The target is a VapC family toxin from a type II toxin-antitoxin system of Verrucomicrobiales. The site addressed here combines helices bearing aromatic, aliphatic and acidic side chains with their neighbouring loops, and the binder is a 126-residue nanobody.

Target sequence: MKLLLDTCAALWWWDGSSRLSAAAEAALEEQSNEVALHQVTFLEIAIKHSRGKLGIPKAPQALVAEALEEYELAYHRLGDRDIVRLATLPLHHRDPFDRLLIAHALEHSLTVVTSDSKFAEYGVSVLW

Starting nanobody: QVQLVESGGGLVQPGGSLRLSCAASGSTYKYNARGWYRQAPGKQRELVAHITTDGYTNYADSVKGRFTISRDNAKNTVYLQMNSLKPEDTAVYYCNEHRALIIIYGNPDPGGNASWGQGTQVTVSS

Predicted structure:
């Protein structure tokens, strides 16, 4: 499978948190699966860190660089096609970060690892 | 596989100090969190302190200011300096290791990939 992390799932995984479901953890650690981190997640982490809303003990750039290496993640960047697809999404969410992840997942046929069941309302595959 | 061996437990008077050690062998992750947990008779195991590979720490409120966690990456050993000990600190102390880049949520029971030591008894009694 080709998996895409949402921000919360990524943070729980990197923390070793029990909040990550057993099914999500098994899928993320399965060698045959490709796991991607999107640039939008880096953006969200950076914004929350700068506002004191995310108690990360290191700079967001350092965290992301270490995560890409340690967990062997594919790094996906925001592209114009993601933005075009975003414009056609139904209005189930107002969070622009979630909508960009959904648009990217639809455009590239990715399964999103997320605890938010509303992602499935867009027709994207969800794993939790 | 990692193997963890605790040492340094014992009997101490209230107000006293102890230093626990946890030596690790065979660790496979570049980035990990090492922690100390404790379990008193009839109680659930609880987090005492965590430390990451790059030295970031987190403490339970009940021990903050009295206990200090530290690590020596060259010796693959984690320490817990326990000062101003109280009878309430009496417990079996366990060290653990799990894969982690960060400590945000203070997870008291990391997922099934955590490795645990056998425990060392700390008794604070007059």
């Amino acid at each position: 499978m080709k998996l895409l992390l949402d921000t919360c799932a990524a943070l729980w995984w990197w923390d070793g948190s029990s909040r990550l479901s057993a099914a999500a953890e098994a899928a993320l650690e399965e060698q045959s699966n490709e796991v991607a981190l999107h640039q939008v997640t880096f953006l969200e982490i950076a914004i929350k860190h700068s506002r004191g809303k995310l108690g990360i003990p290191k700079a967001p750039q350092a965290l992301v660089a270490e995560a890409l290496e340690e967990y062997e993640l594919a790094y996906h960047r925001l592209g114009d096609r993601d933005i075009v697809r975003l414009a056609t999404l139904p209005l189930h969410h107002r969070d622009p970060f979630d909508r960009l992840l959904i648009a990217h997942a639809l455009e590239h046929s990715l399964t999103v690892v997320t605890s938010d069941s509303k992602f499935a309302e867009y027709g994207v595959s969800v794993l939790w | 596989q990692v193997q963890l061996v605790e040492s340094g437990g014992g009997l101490v008077q209230p107000g006293g100090s102890l230093r626990l050690s946890c030596a690790a062998s065979g660790s496979t992750y570049k980035y990990n969190a090492r922690g100390w947990y404790r379990q008193a008779p009839g109680k659930q195991r609880e987090l005492v302190a965590h430390i990451t590979t790059d030295g970031y720490t987190n403490y339970a409120d009940s021990v903050k200011g009295r206990f200090t966690i530290s690590r020596d990456n060259a010796k693959n050993t984690v320490y817990l300096q326990m000062n101003s000990l109280k009878p309430e600190d009496t417990a079996v102390y366990y060290c653990n290791e799990h894969r982690a880049l960060i400590i945000i949520y203070g997870n008291p029971d990391p997922g099934g990939n955590a490795s645990w030591g056998q425990g060392t008894q700390v008794t604070v009694s007059s």

Residues are numbered sequentially along each chain, not by an antibody scheme. At the start, the nanobody's CDR3 loop lays Leu101, Ile102 and Ile104 against a surface that includes target Leu11, Trp14 and Leu63, with salt bridges nearby. Every structure and binding outcome described here comes from computational prediction rather than measurement. Each variant is made from the best design so far, the baseline, and compared with it.

## Variant 1: position 102

The change of isoleucine 102 to tryptophan, in CDR3, is predicted to hurt binding. The isoleucine nestles against target Trp14, Asp15, Ile56 and Leu63, whereas the tryptophan variant cannot be placed reliably. The indole may be too bulky for this space, and Ile102 stays.

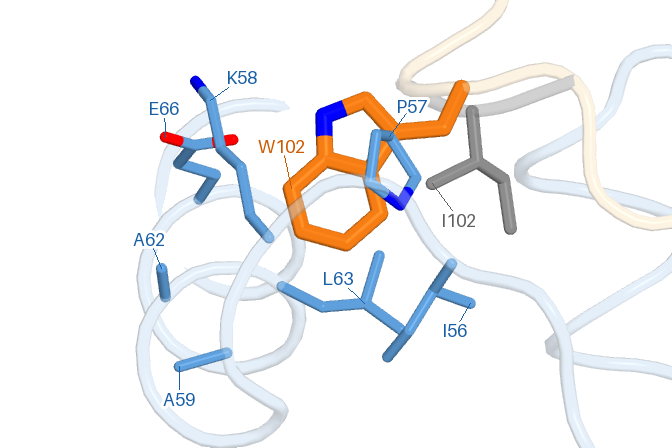
Isoleucine 102 to tryptophan, with the old side chain in gray, the new in orange, and target residues including Ile56, Leu63 and Glu66 in blue. Here and below, any dashes link polar atoms that lie close in one sampled model; some don't hold up in repeat predictions, and the text doesn't count them.

## Variant 2: position 105

Mutating tyrosine 105 to proline, in CDR3, appears beneficial to predicted binding. The tyrosine rests on target Trp12, while the proline lies against target Gly55, and binder Ile104 and Asn107 gain contacts with target Asp15. Proline restricts the backbone and may favor a loop shape suited to the site. This variant becomes the baseline.

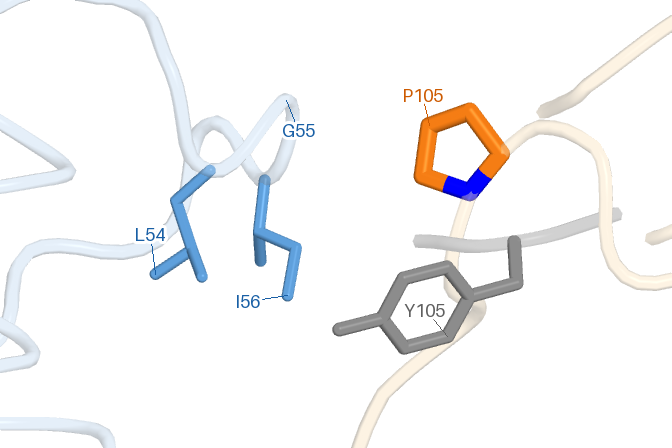
Tyrosine 105 to proline beside target Leu54, Gly55 and Ile56, with the old binder laid onto the new pose.

## Variant 3: position 98

Changing histidine 98 to arginine, in CDR3, strengthens modelled binding to the target. Both residues touch target Gly16 and hydrogen-bond to the Asp15 backbone, but arginine also forms a salt bridge with that aspartate. This charge pairing plausibly outweighs the loss of a backbone hydrogen bond from binder Ile104 to target Asp15. Arg98 is carried forward.

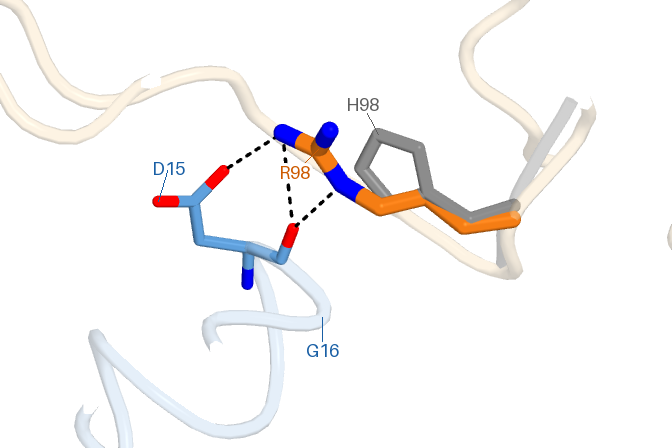
Histidine 98 to arginine, with target Asp15 and Gly16.

## Variant 4: positions 101 and 111

If CDR3 undergoes the mutations leucine 101 to glutamine and glycine 111 to glutamine, the complex is expected to form far less readily. Leu101 contacts target Trp14, Leu63, Glu66, Ala67 and Tyr71, and Gly111 shares a backbone hydrogen bond with target Gly16. The variant has no dependable bound arrangement. A polar amide in a largely nonpolar pocket could be responsible, as could the loss of glycine's flexibility. Neither mutation is kept.

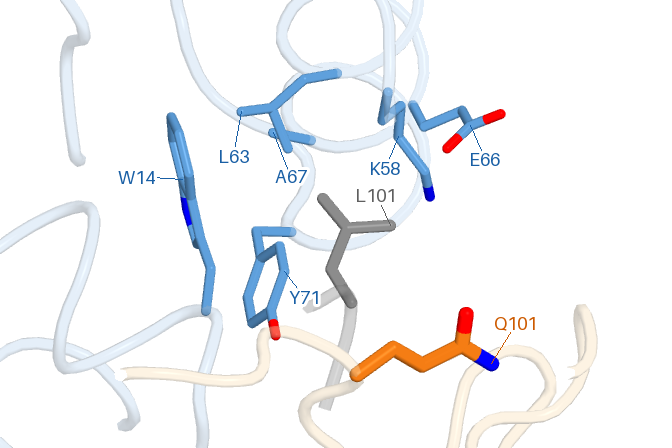
Leucine 101 to glutamine, laid onto the earlier pose, with target residues including Trp14, Leu63 and Tyr71.

## Variant 5: positions 33 and 108

The change of alanine 33 to valine in CDR1, with proline 108 to threonine in CDR3, is predicted to help binding. Neither position touches the target steadily, before or after. Elsewhere, binder Leu101 gains contact with target Glu70, while binder Ile104 reaches target Trp12 and regains its hydrogen bond to Asp15. Hydrogen bonds to target Lys58 and Ser17 are lost. An indirect adjustment of the loops seems likely, though neither mutation can be credited alone. Both enter the baseline.

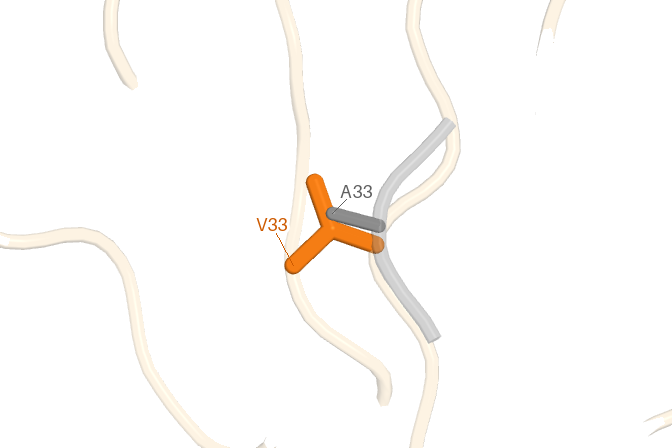
Alanine 33 to valine, with no target residue near enough to be drawn.

## Variant 6: positions 56 and 103

Mutating tyrosine 56 to phenylalanine in CDR2 and isoleucine 103 to glutamate in CDR3 appears highly detrimental to computed binding. Either aromatic ring rests on target Pro57, and either residue at 103 only grazes target Asp15 and Ile56. However, binder Leu101 loses its packing against target Trp14 and Glu70, as does binder Ile104 against target Trp12. A carboxylate near Asp15 may unsettle the loop, but the missing hydroxyl could also matter. The baseline stands.

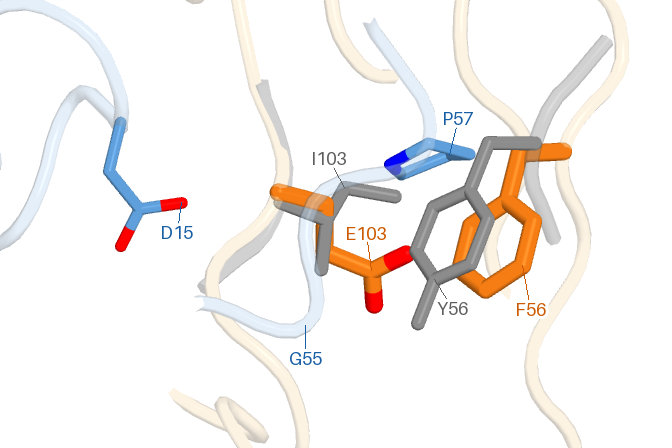
Tyrosine 56 to phenylalanine and isoleucine 103 to glutamate, with target Asp15, Gly55 and Pro57.

## Variant 7: positions 56 and 103

Changing tyrosine 56 to phenylalanine and isoleucine 103 to lysine greatly weakens predicted binding. The phenylalanine keeps contact with target Pro57, and the lysine gains a salt bridge to target Asp15. Despite further polar gains, binder Leu101, Ile104 and Asn107 each lose some packing. Since both charges at 103 fare badly, repulsion alone cannot explain the two results; the shared phenylalanine or the loss of isoleucine might. Both mutations are dropped.

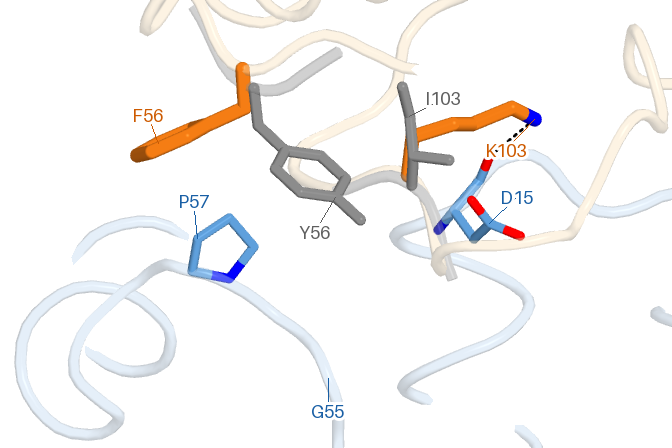
Isoleucine 103 to lysine and tyrosine 56 to phenylalanine, with target Asp15, Gly55 and Pro57.

## Variant 8: positions 102 and 103

If the binder changes isoleucine 102 to glycine and isoleucine 103 to lysine, its complex is expected to form much less readily. Gly102 retains only glancing contact where isoleucine fitted against target Trp14, Asp15 and Ile56, and Lys103 makes no salt bridge here. Binder Arg98 also loses its bridge to target Asp15. Removing two branched side chains probably costs both packing and loop order. The baseline is retained.

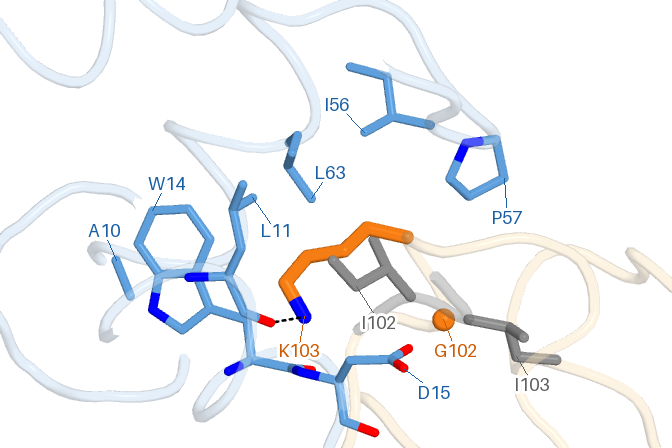
Isoleucine 102 to glycine and isoleucine 103 to lysine, with target residues including Trp14, Asp15, Ile56 and Pro57.

## Variant 9: position 107

The change of asparagine 107 to serine, in CDR3, is about neutral for modelled binding. The shorter serine gives up a hydrogen bond to target Asp15, and binder Leu101 loses some packing, while binder Asp109 gains a hydrogen bond to target Ser17. These shifts may offset one another. Asn107 remains.

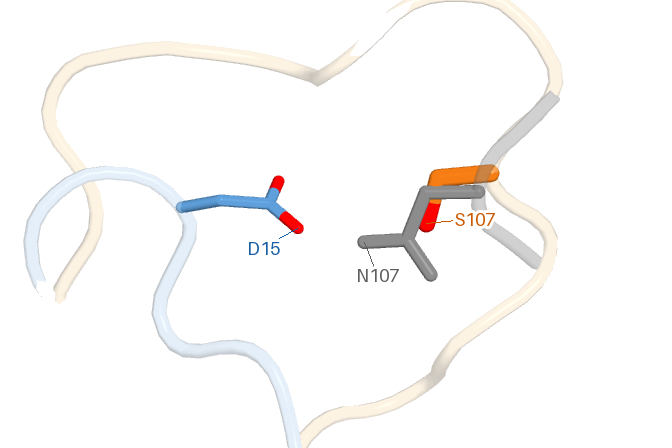
Asparagine 107 to serine, with target Asp15.

## Variant 10: positions 30 and 102

Mutating lysine 30 to alanine in CDR1 and isoleucine 102 to aspartate in CDR3 appears severely detrimental to predicted binding. The baseline pairs Lys30 with target Glu69 and sets Ile102 against target Trp14, Asp15 and Ile56, but the variant's placement is uncertain. Losing a salt bridge and bringing an acid near Asp15 could each contribute. Neither mutation is adopted.

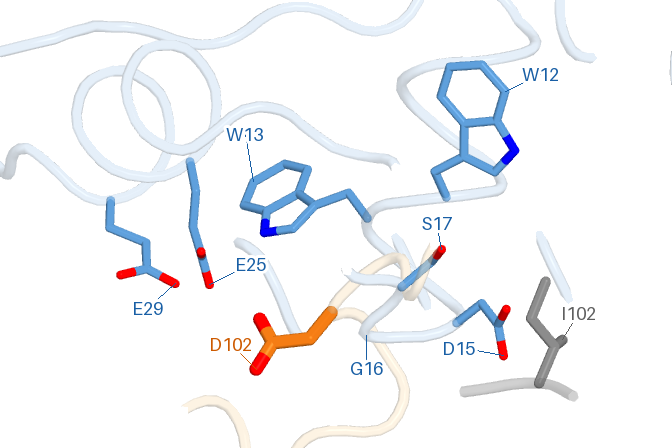
Isoleucine 102 to aspartate, laid onto the earlier pose, with target residues including Trp12, Asp15 and Gly16.

## Variant 11: position 31

Changing tyrosine 31 to histidine, in CDR1, leaves computed binding essentially unchanged. The smaller ring keeps contact with target Glu70 but not Glu66. Binder Leu101 also loses some packing, and binder Asp54 approaches the like charge of target Glu66. The contacts do not explain why these changes are tolerated. Tyr31 stays.

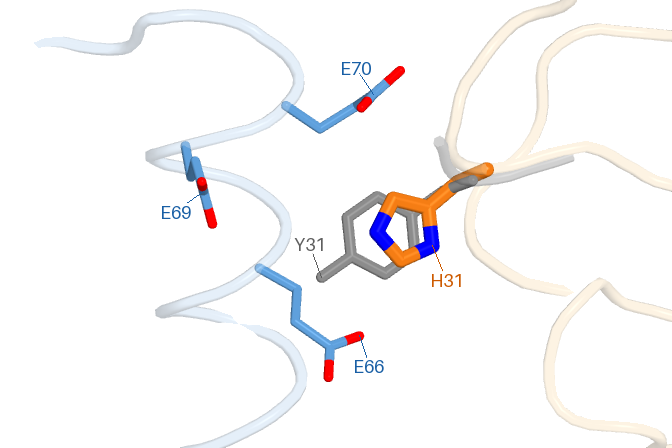
Tyrosine 31 to histidine, with target Glu66, Glu69 and Glu70.

## Variant 12: position 105

If the binder changes proline 105 to serine, its complex is predicted to form less readily. Serine still touches target Gly55 and even adds a backbone hydrogen bond to it, but binder Ile104 parts from target Trp12. This suggests that proline's constraint on CDR3 is worth more than the added bond. Pro105 is kept.

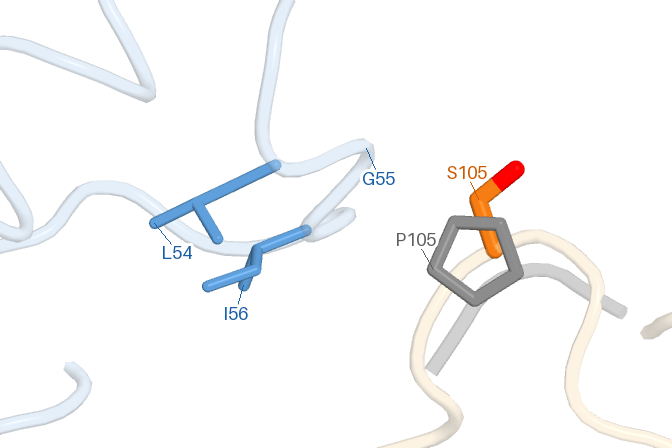
Proline 105 to serine, with target Leu54, Gly55 and Ile56.

## Variant 13: position 54

The change of aspartate 54 to glycine, in CDR2, is roughly neutral for predicted binding. A salt bridge to target Lys58 disappears and nothing replaces it. Such a pair may contribute little when water solvates the separated charges nearly as well. The baseline keeps Asp54.

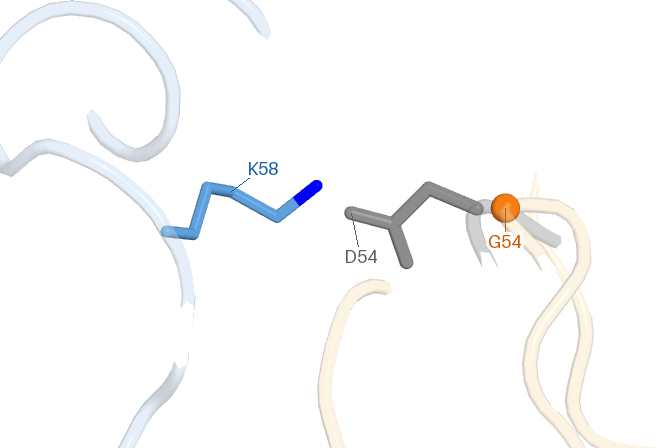
Aspartate 54 to glycine, with target Lys58.

## Variant 14: positions 99 and 102

Mutating arginine 99 to lysine and isoleucine 102 to asparagine, both in CDR3, appears strongly detrimental to modelled binding. Lysine stays against target Glu70 and Tyr71 but lacks arginine's salt bridge and hydrogen bond to Glu70. Asparagine holds target Ile56 while losing Trp14 and Asp15. Either set of losses could account for the decline, and the variant is set aside.

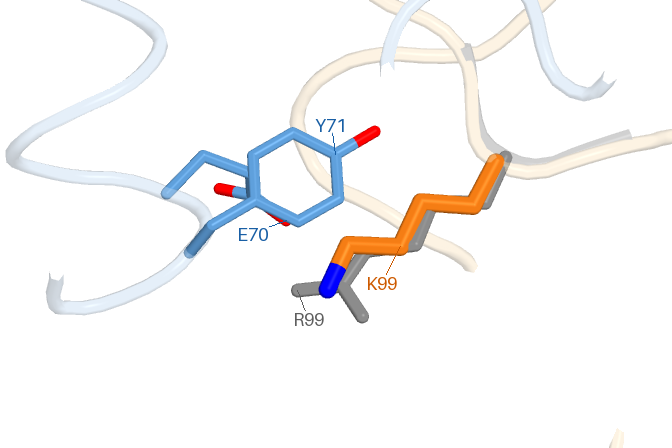
Arginine 99 to lysine, with target Glu70 and Tyr71.

## Variant 15: position 113

Changing asparagine 113 to isoleucine, in CDR3, leaves predicted binding much the same. The nonpolar side chain cannot keep the hydrogen bond to target Glu25 and only brushes it, while binder Arg99 gains a salt bridge to target Glu29. The lost bond seems either minor or compensated. Asn113 is retained.

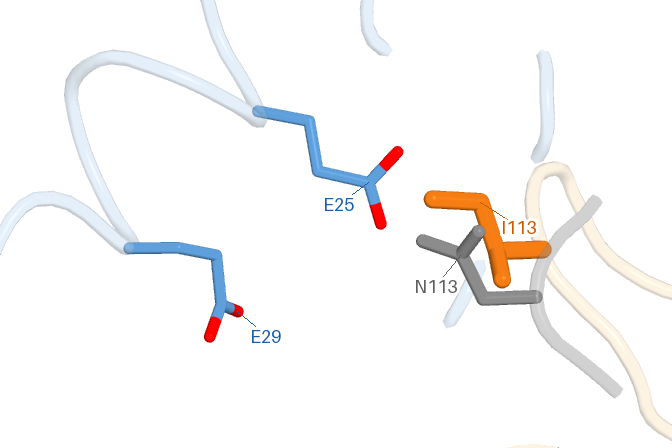
Asparagine 113 to isoleucine, with target Glu25 and Glu29.

## Variant 16: position 98

If the binder returns arginine 98 to histidine, its complex is expected to form less readily. The hydrogen bond to the backbone of target Asp15 survives, but the salt bridge and the contact with target Gly16 do not. As in variant 3, a long, reliably charged side chain seems to suit the aspartate better than a mostly neutral ring. Arg98 stays.

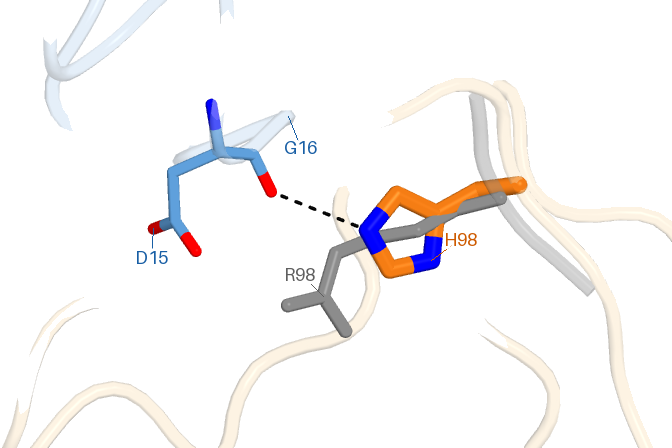
Arginine 98 to histidine, with target Asp15 and Gly16.

## Variant 17: positions 99 and 105

The change of arginine 99 to lysine, with proline 105 to threonine, is predicted to hurt binding. Here lysine preserves the salt bridge to target Glu70 but not the hydrogen bond to its backbone. Threonine scarcely reaches target Gly55, and binder Ile104 again leaves target Trp12. The resemblance to variant 12 suggests a cost of removing proline, although lysine may share responsibility. Neither is carried forward.

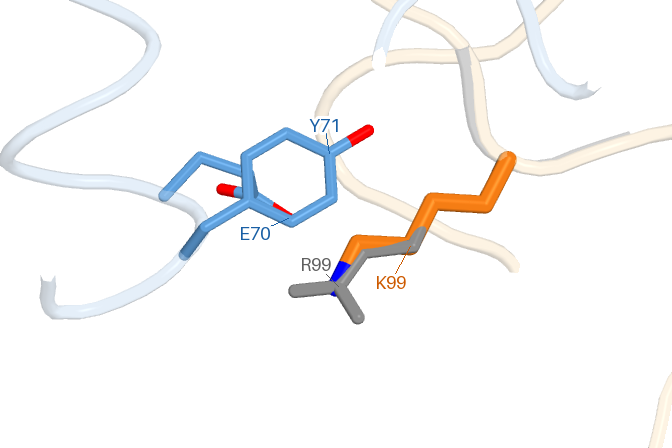
Arginine 99 to lysine, beside target Glu70 and Tyr71.

## The resulting design

The best design overall is variant 5, predicted to bind far better than the starting nanobody. It carries alanine 33 to valine, histidine 98 to arginine, tyrosine 105 to proline and proline 108 to threonine.

Final nanobody: QVQLVESGGGLVQPGGSLRLSCAASGSTYKYNVRGWYRQAPGKQRELVAHITTDGYTNYADSVKGRFTISRDNAKNTVYLQMNSLKPEDTAVYYCNERRALIIIPGNTDPGGNASWGQGTQVTVSS

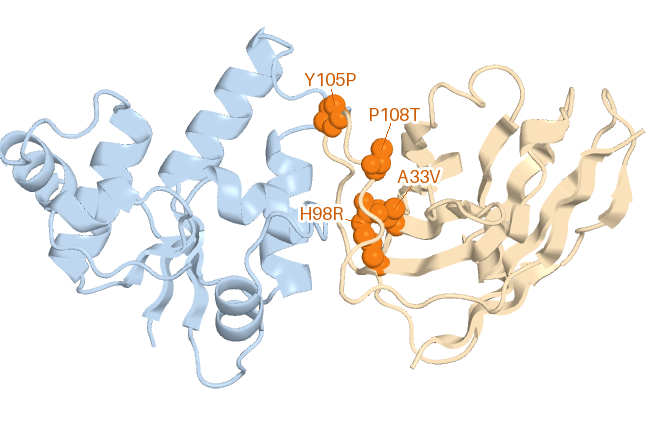
The whole final complex, with the target in pale blue, the binder in pale orange, and side chains that differ from the start as orange spheres.

The predictions favor an interface carried by CDR3, with aliphatic side chains at its centre. Binder Leu101 lies among target Trp14, Leu63, Ala67 and Tyr71, binder Ile102 against target Trp14 and Ile56, and binder Ile104 against target Leu11 and Trp12. Beside them, arginines at 98 and 99 engage both the charge and the backbone of target Asp15 and Glu70 respectively, with the evidence firmest for 98. Proline is preferred at 105, and Val33 and Thr108 are favored as a pair, probably through loop shape.

Binder positions 31, 54, 107 and 113 each tolerate the mutation tried. The predictions argue against tryptophan at 102, histidine at 98 and the loss of Pro105, and more strongly against the paired mutations that put polar residues or glycine within positions 101 to 103. An added hydrogen bond or salt bridge is not expected to make up for disturbing this nonpolar centre.